User: A phenylalanine sits among lysines and arginines on a helix of my target, a DNA-binding XRE family transcriptional regulator from Alicyclobacillus sacchari.

Target: MSDVFGRKLRAFRKLKNLTQIELAEKLAVSVAIVGSLERGTRVPTPQLVGEISRILQVSEDELFGRSASDVVGNDDTQARRNVR

Starting minibinder: SRRMQVAYLDRIVRRLRNPDLRSAYREQIARGRDAAELIRLAQTQLRYQEAGLEPPAGDPDDAANQ

Structure prediction before any mutation:
Amino acid sequence: MSDVFGRKLRAFRKLKNLTQIELAEKLAVSVAIVGSLERGTRVPTPQLVGEISRILQVSEDELFGRSASDVVGNDDTQARRNVR
Amino acid sequence: SRRMQVAYLDRIVRRLRNPDLRSAYREQIARGRDAAELIRLAQTQLRYQEAGLEPPAGDPDDAANQ
């Protein structure tokens, strides 16, 4: 649980055009929890990861990086072609 | 067609100043997500950016959650 999850969470939230308050409402948590998750100062529970995955329509693997085996978590290299 | 939609989406995504957000859109494209939906979402985010709601050096969301 490095800041990869927090950075991905923030990016996917913005991709869906949600504020932190709106995401917190959808998750039924305080906005402080969403903010701390995005800053990387809080570790999400597995239940919360699943709810985030459903709401944002992204996989848990995407939230933690590209795949379960891919933890490089940098935004400079997106060309992994596991979907071709 | 999807190819034309992806090319159009990429032009929008390149104008977004947030590199993490650009990466997120590119990941969703690579995953085969609906391009028309991604275009609508990206256009909205670009409108926020052009209206001056873009976070400059820090994310305003973090400021609200101090």

Expert: That is target F12, which, with A11 and L15, meets the binder's second helix. Every structure and outcome here is computed from modelled interfaces, not measured. Each trial mutates the parent, the best design so far.

User: Trial 1 makes Y25->W, E27->Q, R31->P and D61->H. Y25 rests on target L15; the others form salt bridges with target K8, E62 and R13, respectively. Is the prediction affinity-enhancing, affinity-reducing or neutral?

Expert: Strongly affinity-reducing, with no reliable complex predicted. Removing those charges and putting proline in a helix could both contribute.

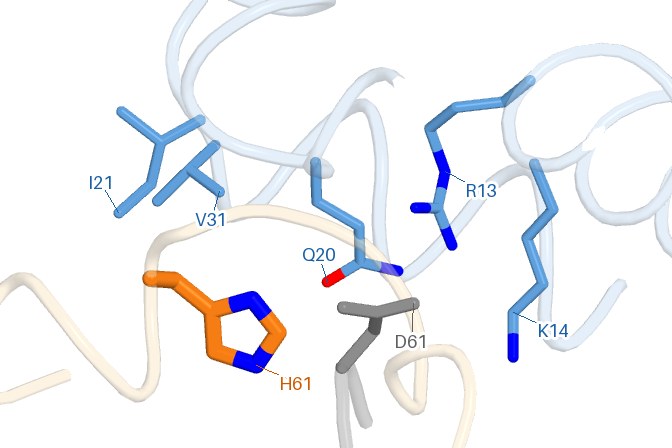
D61->H overlaid on the parent's pose near target R13 and Q20, with the old side chain gray, the new orange and the target blue. These views use one predicted model apiece and draw its polar contacts as dashes; the text follows the consensus of the predictions, so the two can differ.

User: Trial 2 makes Y25->F, A57->G, P60->E and D61->E. Y25 touches target L15 and D61 target R13 and Q20; the others lack steady contacts. Is the predicted binder better or worse?

Expert: A better binder is predicted, and it becomes the parent. F25 keeps the packing against target L15 without tyrosine's hydrogen bond. G57's backbone bonds to target R13, and E60 reaches target T19, Q20 and I21. E61 pairs with target R39 and contacts Q20, V31 and A32. The more engaged loop may explain the gain.

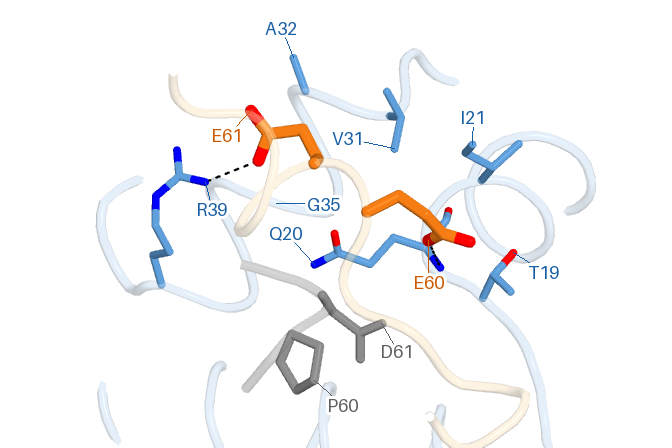
D61->E and P60->E near target T19, Q20 and R39, with the old binder overlaid on the new pose.

User: Trial 3 makes S23->T, E27->P and E61->L. S23 grazes target K8, E27 pairs with it, and E61 pairs with target R39. Is the binder expected to attach better?

Expert: No, it is expected to attach far less well, and its placement is uncertain. Proline probably distorts the second helix, and neither it nor leucine can form a salt bridge.

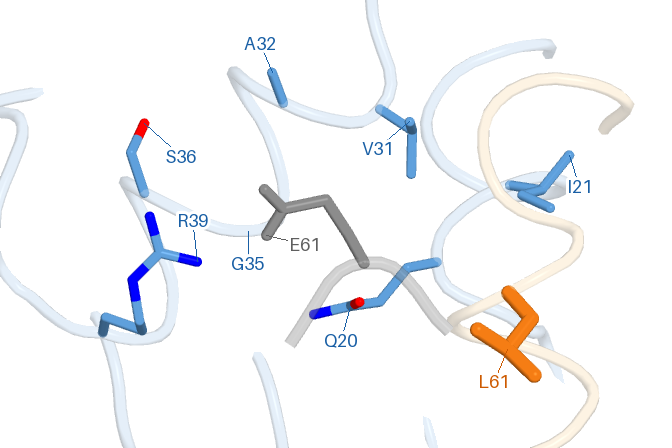
E61->L on the parent's pose, near target Q20, V31 and R39.

User: Trial 4 makes A24->I, R33->Q and D59->E. A24 sits against target A11 and F12, R33 pairs with target E62, and D59 with target R10, R13 and K14. Does predicted affinity exceed the parent's?

Expert: No, predicted affinity is much poorer, and no dependable structure emerges. Isoleucine may crowd the helices, or the loop mutations may upset charge pairing.

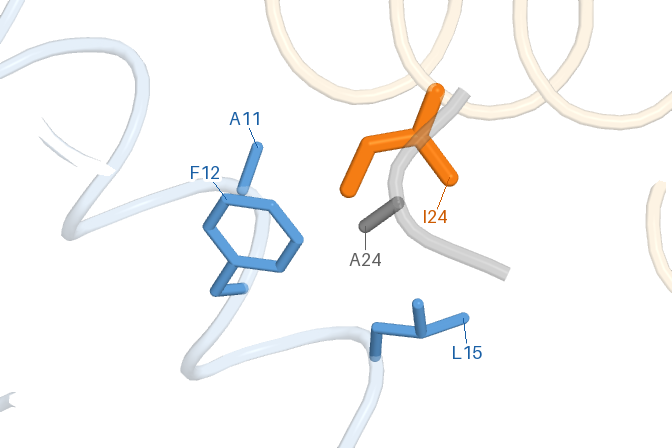
A24->I beside target A11, F12 and L15.

User: Trial 5 makes L21->E, E61->K and D62->F. L21 lies against target K14 and L15, E61 pairs with target R39, and D62 with target R10 and R39. Is modelled binding tighter?

Expert: No, modelled binding is far weaker, without a trustworthy pose. Likely costs are a charge in a nonpolar contact and the loss of acids facing the target's arginines.

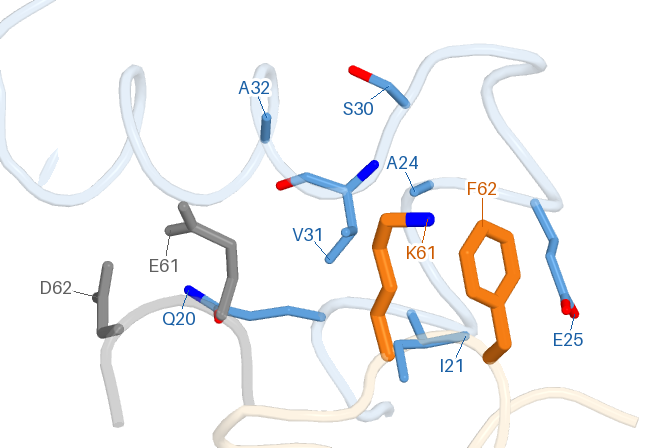
E61->K and D62->F on the parent's pose, near target Q20, I21 and V31.

User: Trial 6 makes Q45->E and D62->I. Q45, in the third helix, hydrogen-bonds to target N17 and the K14 backbone; D62 pairs with target R10 and R39. How would you categorise the predicted effect?

Expert: The prediction is sharply affinity-reducing, with the complex unresolved. Glutamate cannot donate hydrogen bonds as glutamine does, and isoleucine cannot pair with arginine, so either could be responsible.

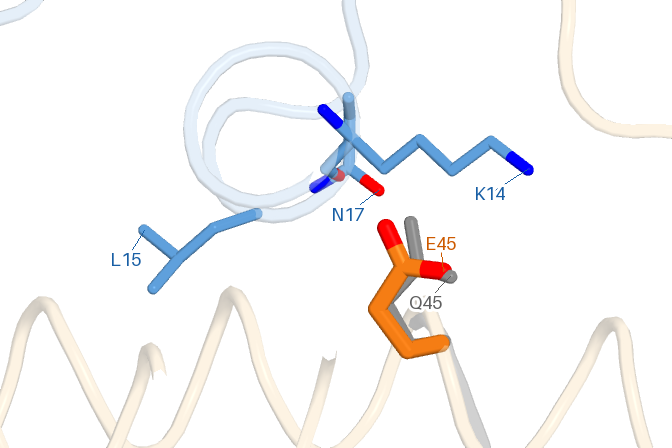
Q45->E on the parent's pose, near target K14, L15 and N17.

User: Trial 7 makes R31->V and L41->K. R31 pairs with target E62, and L41, in the third helix, leans on target K16. A better or a worse binder in prediction?

Expert: Neither; predicted binding stays comparable, and the parent is kept. V31 only brushes target E62, and K41 skims target L15, K16 and N17. R31's salt bridge seems dispensable, perhaps because binder R33 also pairs with target E62.

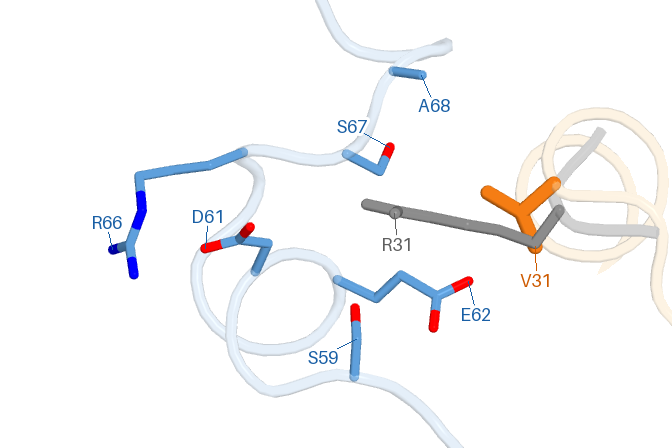
R31->V near target S59, E62 and R66.

User: Trial 8 makes F25->L and E27->G. F25 covers target L15, and E27 pairs with target K8. Should we expect it to attach better?

Expert: No, it is predicted to attach much less well, with no settled placement. Glycine removes the salt bridge and may loosen the helix, while leucine may cover less than an aromatic ring.

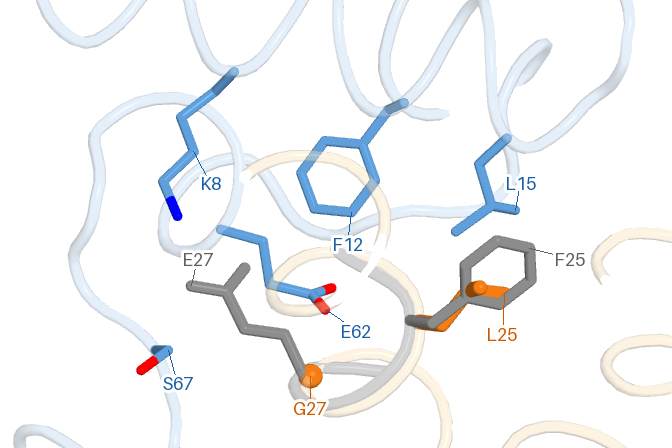
E27->G and F25->L on the parent's pose, near target K8, F12 and L15.

User: Trial 9 makes L21->M and L41->F. L21 contacts target K14 and L15, and L41 target K16. Does this give better computed affinity?

Expert: No, computed affinity is far poorer, and the pose is unreliable. Both replacements remain nonpolar, and the contacts do not explain the drop.

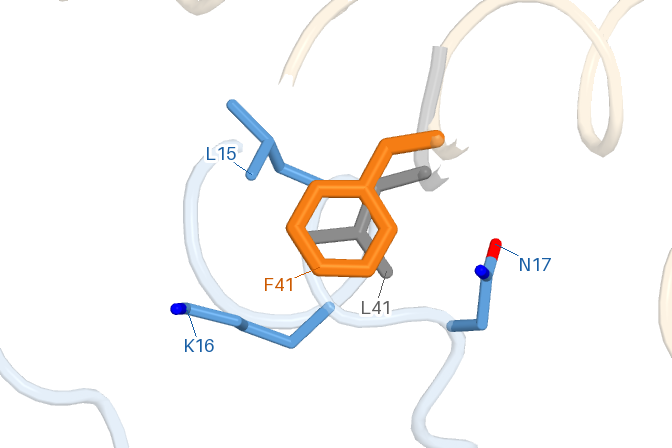
L41->F beside target L15, K16 and N17.

User: Trial 10 makes Q45->S, Y48->K and G58->D. Q45 bonds to target K14 and N17, Y48 has no steady partner, and G58's backbone bonds to target R13 and Q20. Is it predicted to bind more tightly?

Expert: Yes, it is predicted to bind far more tightly and becomes the parent. S45 keeps a hydrogen bond to target N17, which K48 grazes, and D58 brushes target K14 and Q20. Several loop contacts disappear, so contacts alone do not explain the gain. An extra acid near this basic surface may help, as may binder E27 no longer sitting close to target E62.

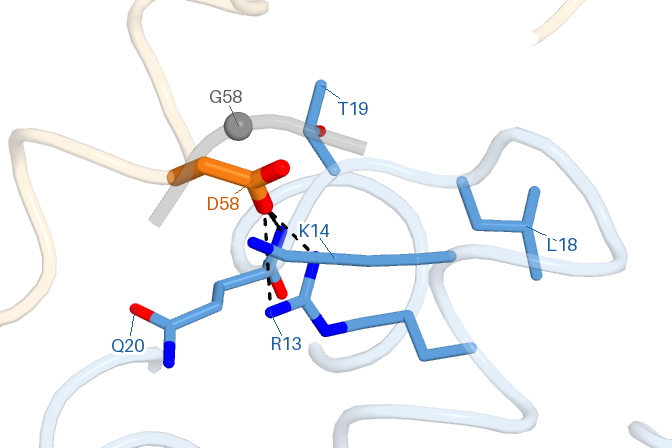
G58->D near target R13, K14 and Q20.

User: Trial 11 makes F25->Y, K48->Y, D58->G and E60->P. F25 rests on target L15, K48 grazes target N17, D58 brushes target K14 and Q20, and E60 now lacks a steady partner. Is the prediction enhancing, reducing or neutral?

Expert: Predicted affinity is greatly reduced, with no credible complex. All four mutations restore starting residues, so their value may depend on the surrounding sequence; the parent's contacts single out no cause.

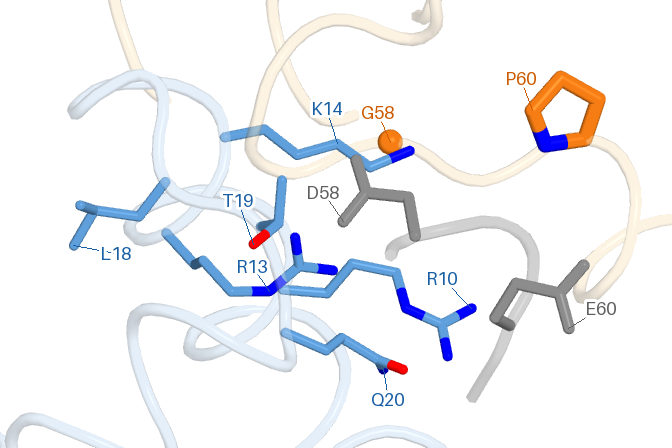
D58->G and E60->P on the parent's pose, near target R13, K14 and Q20.

User: Trial 12 makes A24->V and L41->Y. A24 meets target A11 and F12; L41 touches target K16 and bonds through its backbone to target N17. Is the modelled binder better or worse?

Expert: Better as modelled, and it becomes the parent. V24 keeps alanine's contacts, Y41 keeps target K16 but loses the backbone bond, and both now reach target L15. Fuller burial of that leucine is a plausible reason, though neither mutation is tested alone.

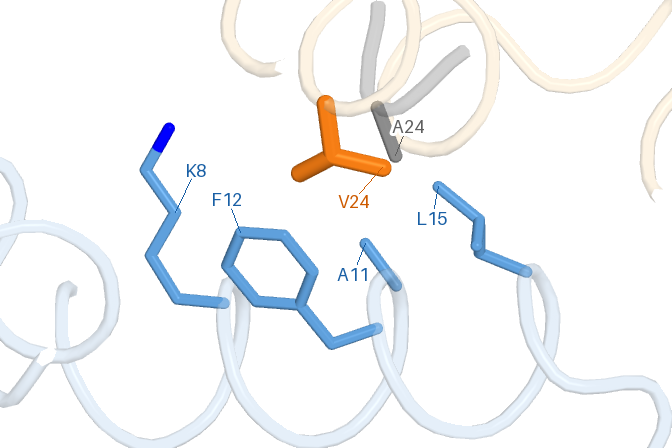
A24->V beside target A11, F12 and L15.

User: Trial 13 makes I29->T, P55->V and E60->R. I29 and P55 have no steady target contact, and E60 skims target Q20. Is it expected to attach better?

Expert: No, it is expected to attach about as before, so the parent stays. V55 grazes target K14, while T29 and R60 hold no steady contact. These positions seem peripheral.

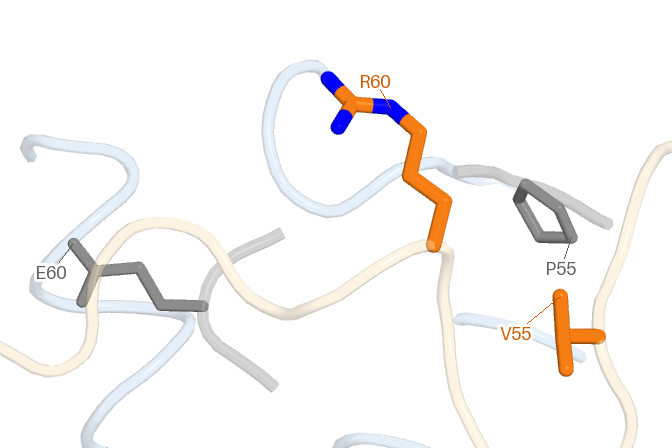
P55->V and E60->R, with the old binder overlaid on the new pose and no target residue close enough to draw.

User: Trial 14 makes E27->R and S45->K. E27 pairs with target K8, and S45 bonds to target N17. Is predicted affinity better than the parent's?

Expert: No, predicted affinity is much poorer, and the binder cannot be placed reliably. Both mutations bring positive charge toward a basic surface, which probably repels them.

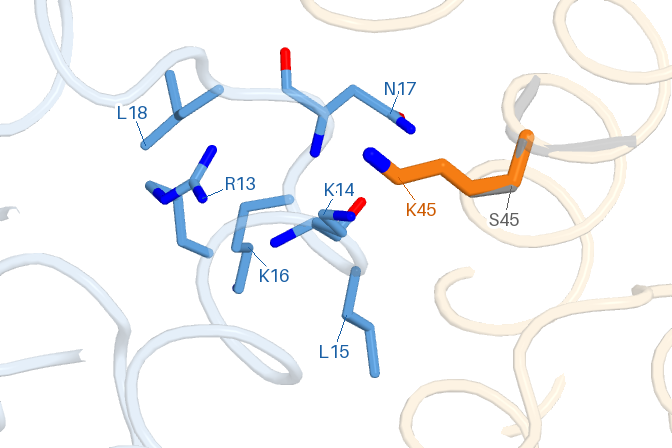
S45->K on the parent's pose, near target K14, K16 and N17.

User: Trial 15 makes N18->D, Q28->S, I29->S and G32->I. N18 brushes target K14, Q28 lies on target F12 and bonds to target E62, and the others lack steady contacts. Is computed binding tighter?

Expert: No, computed binding is far weaker, and the pose shifts. D18 gains a salt bridge to target K14, but S28 only grazes target F12 and L15, and binder D62 loses target R10. S29 and I32 find no steady partner. Serine may be too short to replace Q28.

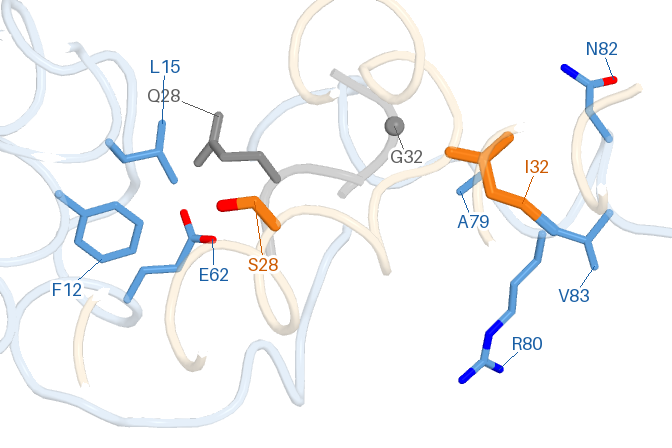
Q28->S and G32->I with target F12, L15 and E62.

User: Trial 16 makes E27->I, S45->A, E60->D and E61->S. E27 pairs with target K8, S45 bonds to target N17, E60 skims target Q20, and E61 now pairs with target R13 and K14. Which category does the prediction fall in?

Expert: Heavily affinity-reducing, with no convincing complex predicted. Stripping the salt bridges and the hydrogen bond together is the likely cause.

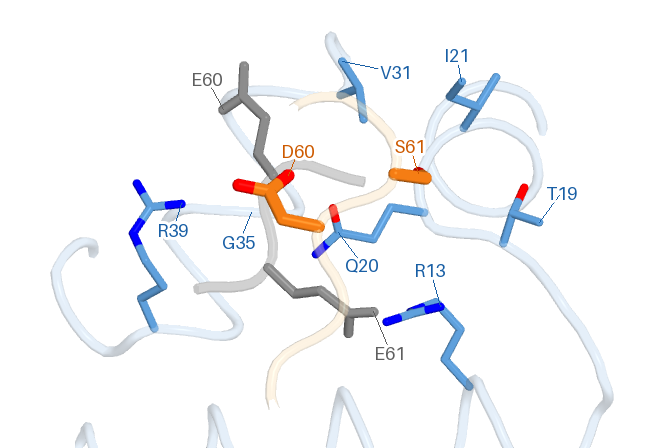
E61->S and E60->D on the parent's pose, near target R13, Q20 and R39.

User: Which design is best overall, and what does this target want?

Expert: The trial 12 design, which also carries the mutations of trials 2 and 10, is predicted to bind far better than the start, with a confidently modelled interface.

Final design: SRRMQVAYLDRIVRRLRNPDLRSVFREQIARGRDAAELIRYAQTSLRKQEAGLEPPGDDEEDAANQ

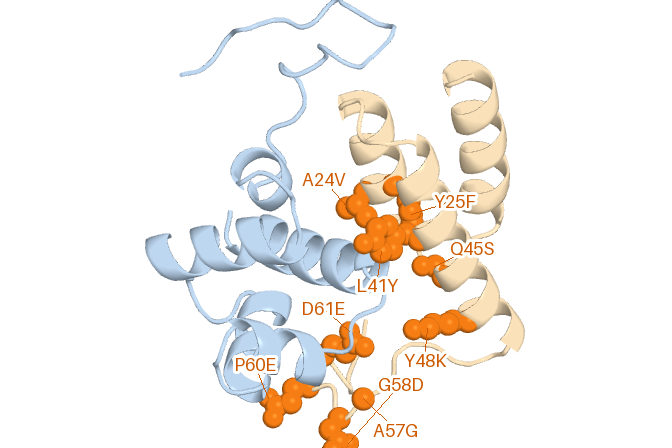
The final complex, with the target pale blue, the binder pale orange and side chains that differ from the start as orange spheres.

The predictions favor nonpolar cover for target A11, F12 and L15, supplied by binder L21, V24, F25 and Y41. Beside these, they favor a long polar Q28 spanning target F12 and E62, and a neutral hydrogen-bonding residue at binder position 45 for target N17.

They also favor acids facing the target's basic helix: binder D20 for target R7, E27 for K8, E61 for R13 and K14, and D62 for R10. Binder positions 29, 31, 55 and 60 appear to tolerate some change.

Because mutations always come in groups, individual blame is uncertain. Still, every variant that removes the acid at binder position 27, 61 or 62 is predicted to bind far worse. The predictions argue against those losses, against proline or glycine in the second helix, and against charge at binder positions 21 and 45.